Q: The target is the DUF6883 domain-containing protein from Oscillatoriales.

Target sequence: MSEVLKDDKSQFLARGGYDLENWQQLDRDLRVQILSLEAEPMTNTKYGQKYMIRGSLTGPNGRTLQVKTVWIVTPSETRFVTLVPD

Starting minibinder: MSDKEEEEIWEELEEKRDEIILLADKKEKVGSKNSKKAKELQKKIKEKAIEIAKELVSKSGSKFLIMFFIVMFGRIFSDLGAKEVIKYYEKKKQ

Backbone model:
Amino acid sequence: MSEVLKDDKSQFLARGGYDLENWQQLDRDLRVQILSLEAEPMTNTKYGQKYMIRGSLTGPNGRTLQVKTVWIVTPSETRFVTLVPD
Amino acid sequence: MSDKEEEEIWEELEEKRDEIILLADKKEKVGSKNSKKAKELQKKIKEKAIEIAKELVSKSGSKFLIMFFIVMFGRIFSDLGAKEVIKYYEKKKQ
Repeated sequence: MSEVLKDDKSQFLARGGYDLENWQQLDRDLRVQILSLEAEPMTNTKYGQKYMIRGSLTGPNGRTLQVKTVWIVTPSETRFVTLVPD
Repeated sequence: MSDKEEEEIWEELEEKRDEIILLADKKEKVGSKNSKKAKELQKKIKEKAIEIAKELVSKSGSKFLIMFFIVMFGRIFSDLGAKEVIKYYEKKKQ
């Protein structure tokens, strides 16, 4: 059991009002608020082109988080890969 | 958890994420979502995604990492699959 890992990183998303139970809200907010921003190409992979997008993510509690997100673009969709605090 | 342990978990997750992405790409190329091949690929994707999520829960216990994994794959394996991962996390947390 890793209480330290929980404290360090899980609290970041909680500051915006995100938790496991509302993961759909996080997915929607990322796609509405972050995907509209300018993307920077990263290394290309055999699965598709990676893009990095930095921006402000406003959560359901009205608070704003500064995030760096990574996405992979394929012919049919744009897939979320990861998010880290910026 | 140390920074090295966290890095190792993310490195393992990245490789397994790439495997799932490859399977999802194969499924897209099948051309019919109702075909036997597409259904077999969807089943394999779901099984692998759930396996990875359970491994992640066992190794880190981090709600942060599990939330990201669910967001990454929730569109692929449905609300029911996401609930299974959340339930597993809550059981292990206790």

A: All structures and binding effects here are predictions from computer-built interfaces, not measurements.

Q: What does I76Y do in the binder's third helix?

A: The modelled interface is essentially unchanged. Ile76 has no steady target contact, while tyrosine hydrogen-bonds to the target's Glu77. The binder's Arg75 also turns to Glu77, giving up its salt bridge to Asp27 and its packing on Arg31. The gains and losses may cancel, and the starting design remains the baseline.

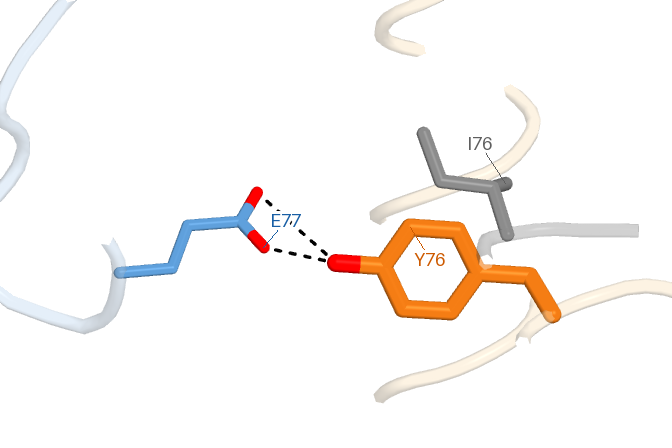
I76Y beside the target's Glu77, with the old side chain gray, the new one orange and target residues blue. Each close-up shows one of several predicted models, with close polar atoms joined by dashes; the text follows the consensus of the predictions, so the two can differ.

Q: What about M67E, in the same helix?

A: The modelled interface deteriorates sharply. Met67 lies against the target's Leu13, Tyr18, Asp19, Leu20 and Leu26, and with glutamate no reliable binding pose emerges. Burying a negative charge in this largely hydrophobic patch, next to an aspartate, is probably costly. Met67 stays.

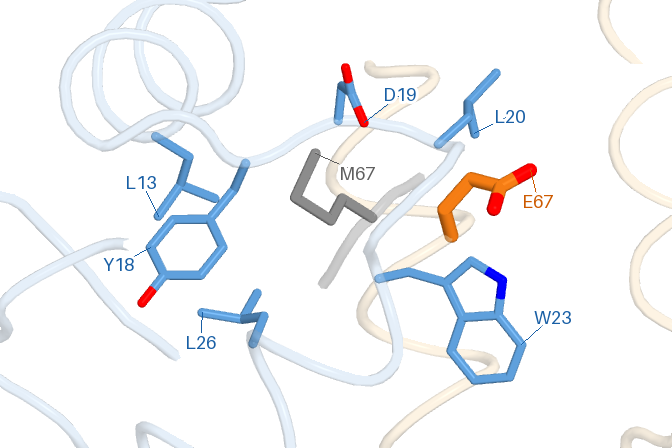
M67E with the target's Leu13, Tyr18, Asp19, Leu20, Trp23 and Leu26.

Q: How do S60L, Y89L and K93Y fare together?

A: They make the modelled interface deteriorate severely, leaving its geometry uncertain. In the baseline, Ser60 in the second helix has no stable target contact. In the fourth, Tyr89 rests on the target's Leu20 and Lys93 only grazes its Met1. Losing the tyrosine ring could matter, but no single mutation can be blamed, and all are dropped.

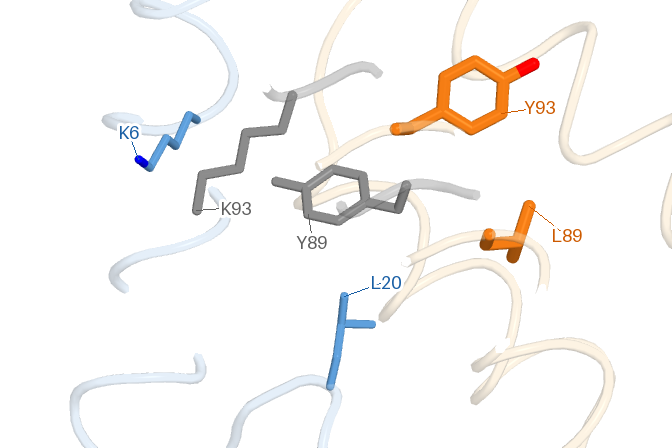
K93Y and Y89L, overlaid on the baseline pose, with the target's Lys6 and Leu20.

Q: And D18E, in the first helix?

A: The modelled interface holds level. Both acids rest on the target's Tyr47, so the extra length finds no new partner, while the binder's Phe64 loses touch with Leu13. The baseline keeps Asp18.

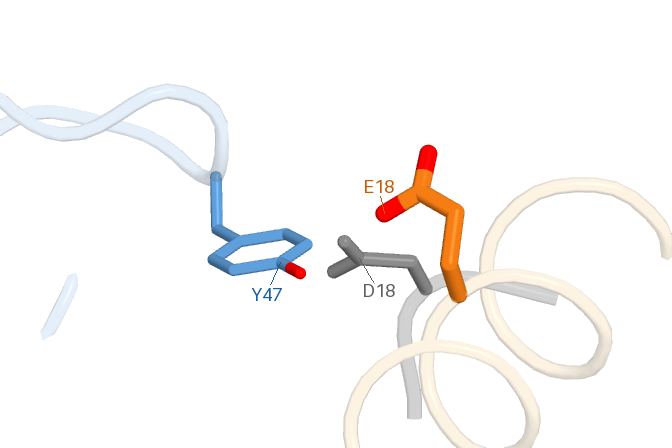
D18E with the target's Tyr47, the baseline binder overlaid on the mutant's pose.

Q: What happens with D25E, further along that helix?

A: There is no appreciable change in the modelled interface. Neither aspartate nor glutamate engages the target consistently here, and the charge is the same. The mutation is not kept.

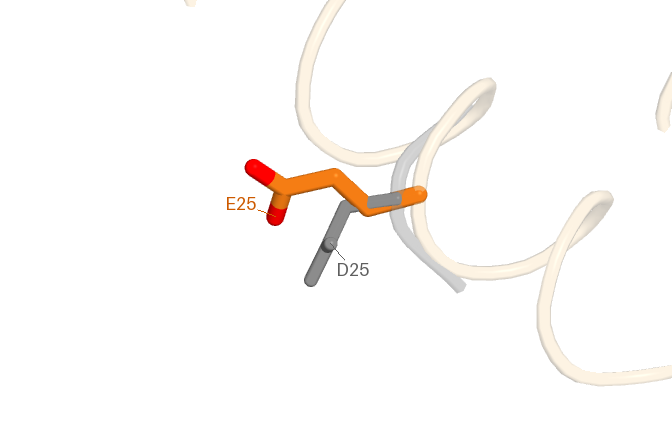
D25E, with the baseline binder overlaid on the mutant's pose and no target residue near enough to draw.

Q: What does E90F do in the fourth helix?

A: It leaves the modelled interface about where it was. Glu90 sits near the target's similarly charged Glu21, whereas phenylalanine removes that pairing and lies on Leu20 and Glu21. This looks favorable, so the contacts do not explain the lack of gain. Glu90 remains.

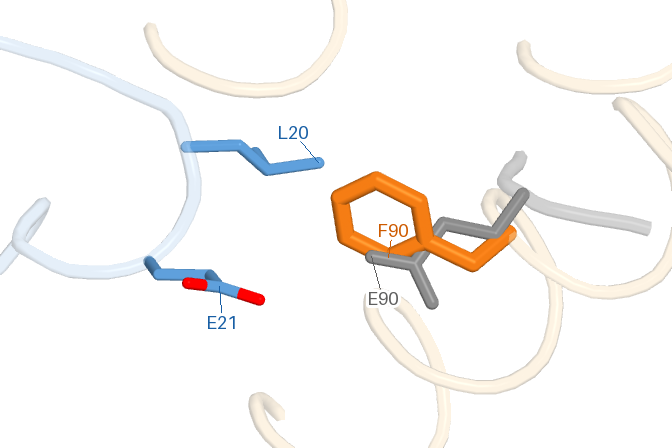
E90F with the target's Leu20 and Glu21.

Q: How about F64L, in the third helix?

A: The modelled interface neither improves nor deteriorates. Leucine covers the target's Lys9, Ser10 and Leu13 as phenylalanine does, though the binder's Met67 slips off Leu13. An aromatic ring seems unnecessary here, but the baseline is unchanged.

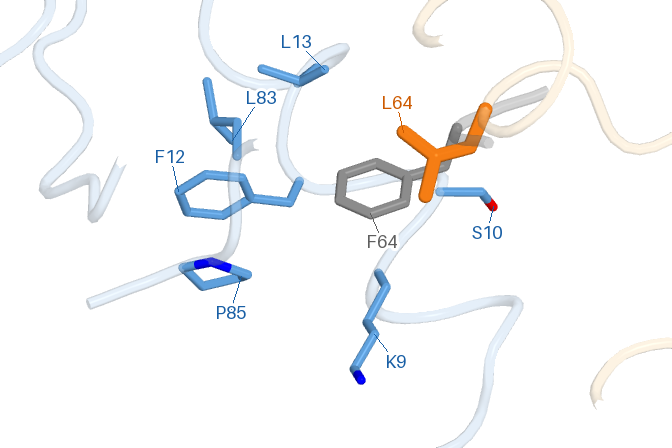
F64L with the target's Lys9, Ser10, Leu13 and Leu83.

Q: What comes of combining E6K, F64A and M67G?

A: A steep deterioration of the modelled interface, with no dependable pose. E6K puts a positive charge where the first helix had a salt bridge to the target's Lys9. The other mutations remove the bulk covering its Leu13 and nearby residues, and glycine can also destabilize a helix. Any of these could contribute, and none is retained.

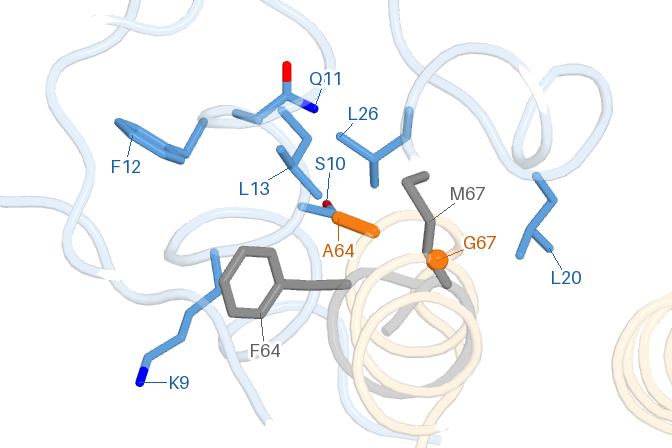
F64A and M67G, overlaid on the baseline pose, with the target's Lys9, Ser10, Leu13, Leu20 and Leu26.

Q: What about F68L, also in the third helix?

A: The modelled interface improves greatly. Phe68 touches the target's Leu13, Phe80 and Leu83, while leucine keeps only Phe80. The contacts alone do not explain the gain, though a smaller hydrophobic side chain may let the helix settle more comfortably. This mutant becomes the baseline.

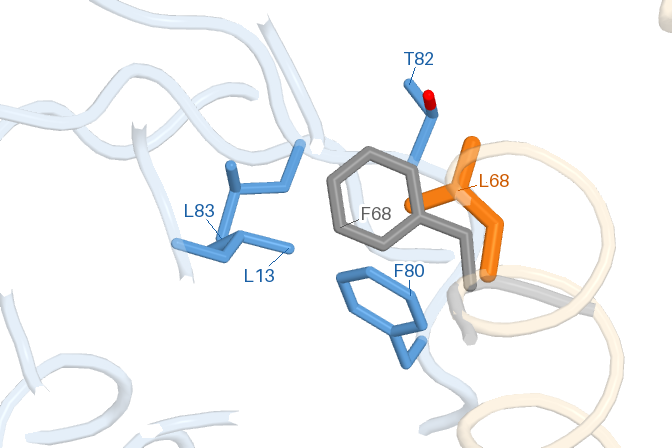
F68L with the target's Leu13, Phe80, Thr82 and Leu83.

Q: And K63A, in the same helix?

A: With alanine, the modelled interface deteriorates. Lys63 forms a salt bridge with the target's Asp19 and lies along Ser10 and Leu20, which alanine scarcely reaches. Lysine's charged tip and long hydrocarbon stem probably both help. A new salt bridge from the binder's Asp25 to the target's Arg79 does not compensate, so Lys63 stays.

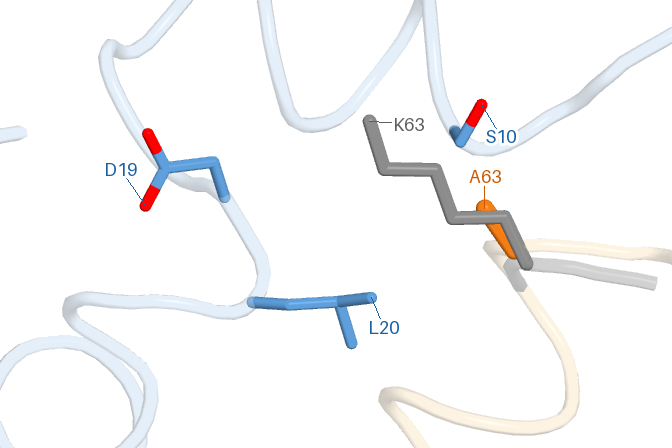
K63A with the target's Ser10, Asp19 and Leu20.

Q: How does D18F fare in the first helix?

A: It improves the modelled interface. Aspartate meets only the target's Tyr47, but phenylalanine also reaches Lys50, Ile72 and Val81. Since glutamate brought no benefit earlier, this patch seems to favor a broad nonpolar surface. The binder's Trp10 also gains packing and a hydrogen bond with the target's Thr82, and Asp25 hydrogen-bonds to Thr74. D18F joins F68L in the baseline.

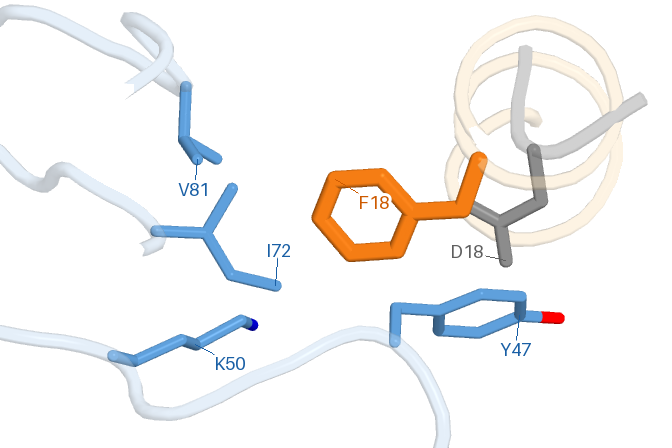
D18F with the target's Tyr47, Lys50, Ile72 and Val81.

Q: What does F64Y do?

A: The modelled interface stays much the same. Phe64 now touches the target's Lys9, Ser10, Leu13 and Leu83. Tyrosine keeps all but the Leu83 packing, and hydrogen-bonds to that residue's backbone instead. The bond may only repay the cost of taking a hydroxyl out of water. Phe64 is retained.

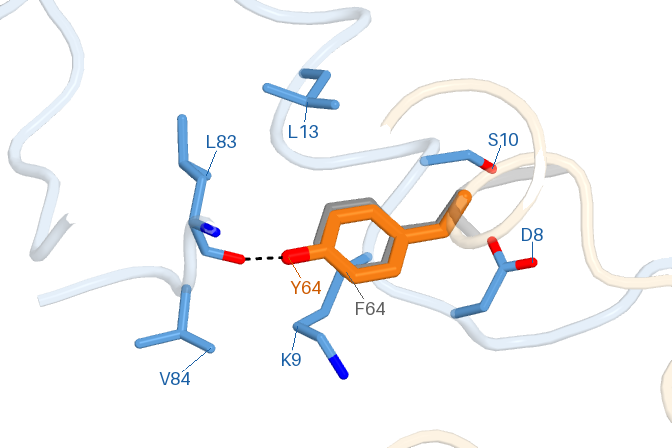
F64Y with the target's Lys9, Ser10, Leu13 and Leu83.

Q: What happens with R75Y, in the third helix?

A: The modelled interface deteriorates. In this baseline, Arg75 makes a salt bridge with the target's Glu77 and lies against Asp27 and Arg31, despite sharing the latter's charge. Tyrosine rests on Trp23 and Asp27 but cannot form the salt bridge, which apparently matters more than relieving the repulsion. The baseline keeps arginine.

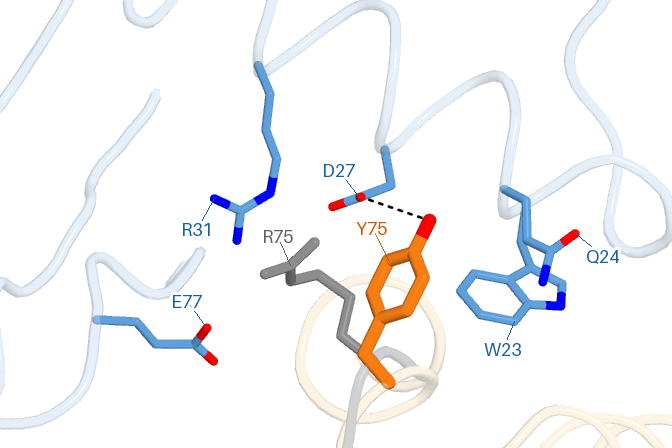
R75Y with the target's Trp23, Asp27, Arg31 and Glu77.

Q: And L65I, R75Y and I76L together, all in that helix?

A: Here the modelled interface deteriorates heavily. Position 65 has no steady target contact with either residue, and Leu76 loses isoleucine's faint touch on the target's Arg79. Tyr75 lies on Glu77 and Arg79 and hydrogen-bonds to the latter, again without a salt bridge. The binder's Trp10 also lets go of Thr82, and its Phe18 of Lys50. R75Y probably contributes, given its effect alone, but the further loss cannot be assigned to either companion. All are discarded.

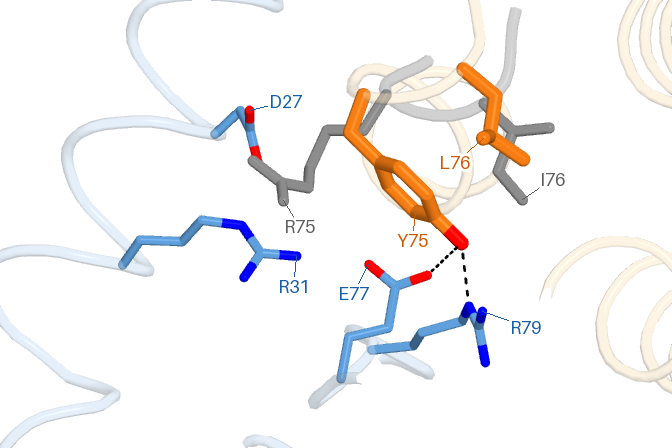
R75Y and I76L with the target's Asp27, Arg31, Glu77 and Arg79.

Q: What about L22K, in the first helix?

A: Deterioration of the modelled interface follows. Leu22 rests on the target's Tyr47, whereas lysine finds no lasting partner. The binder's Glu14 picks up Tyr47, but its Trp10 loses Thr82, its Phe18 loses Lys50, and its Asp25 approaches the target's negative Glu77. Leucine may help position the whole helix, and it stays.

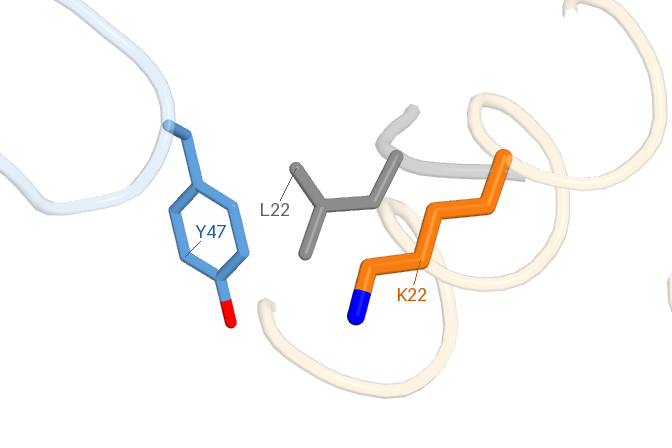
L22K with the target's Tyr47.

Q: How do I21L, I70L and K87N fare together?

A: The modelled interface improves. In the first helix, Leu21 keeps isoleucine's contact with the target's Arg79 but not with Thr74. In the third, Leu70 lies on Trp23 as isoleucine did, and position 87 in the fourth has no steady target contact before or after. Elsewhere, the binder's Glu6 gains packing on Lys9, while Trp10 loses its packing on Thr82 and Arg75 its packing on Asp27.

These shifts offer no clear explanation. Leucine generally suits helices better than isoleucine, but no mutation can be credited individually. All three enter the baseline.

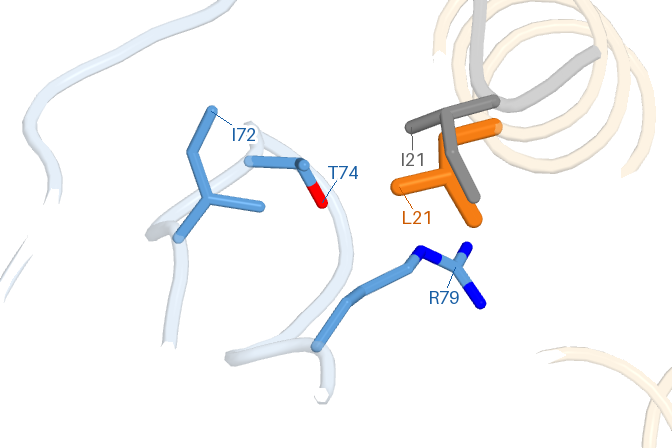
I21L with the target's Ile72, Thr74 and Arg79.

Q: What does F64Y do on this baseline?

A: Again the modelled interface is effectively unchanged. Tyrosine preserves the packing on the target's Lys9, Ser10 and Leu13, trades packing on Leu83 for a hydrogen bond to its backbone, and adds a backbone hydrogen bond with Asp7. The extra polar contacts bring no clear predicted benefit, so Phe64 stays.

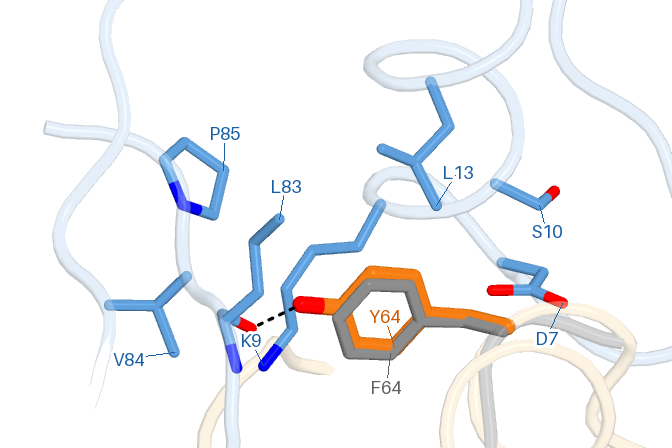
F64Y with the target's Asp7, Lys9, Ser10, Leu13 and Leu83.

Q: Which design comes out best overall?

A: The one carrying D18F, I21L, F68L, I70L and K87N. Its modelled interface is greatly improved over the start, and its pose is predicted with confidence.

Final sequence: MSDKEEEEIWEELEEKRFEILLLADKKEKVGSKNSKKAKELQKKIKEKAIEIAKELVSKSGSKFLIMLFLVMFGRIFSDLGAKEVINYYEKKKQ

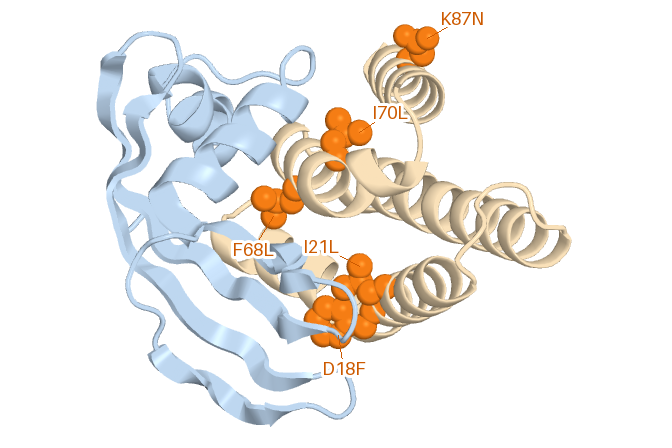
The final complex, with the target pale blue, the binder pale orange and side chains that differ from the start as orange spheres.

Q: What does this target want from a binder?

A: The predictions favor a hydrophobic third helix against the target's Leu13, Leu20, Trp23, Leu26 and Phe80. The binder's Met67 is central, with Leu70 and Val71 alongside, and position 68 does much better with leucine than phenylalanine. Position 64 accepts phenylalanine, leucine or tyrosine. Positive residues flank this core, with Lys63 pairing with the target's Asp19, and Arg75 with its Asp27 and Glu77.

On the first helix, the predictions favor Phe18 against the target's Tyr47, Lys50, Ile72 and Val81, with Leu22 also on Tyr47. The binder's Trp10 hydrogen-bonds to Val81 and Thr82, and its Glu6, Glu14 and Asp25 pair with the target's Lys9, Lys50 and Arg79, although the value of these pairings is not isolated.

The predictions argue against an acid at binder position 67, lysine at 22, alanine at 63 and tyrosine at 75. Stripping the bulk from 64 and 67 also looks risky, though it was tried only with E6K. Extra contacts alone are no guarantee of better predicted binding, as Tyr64, Tyr76 and Phe90 show.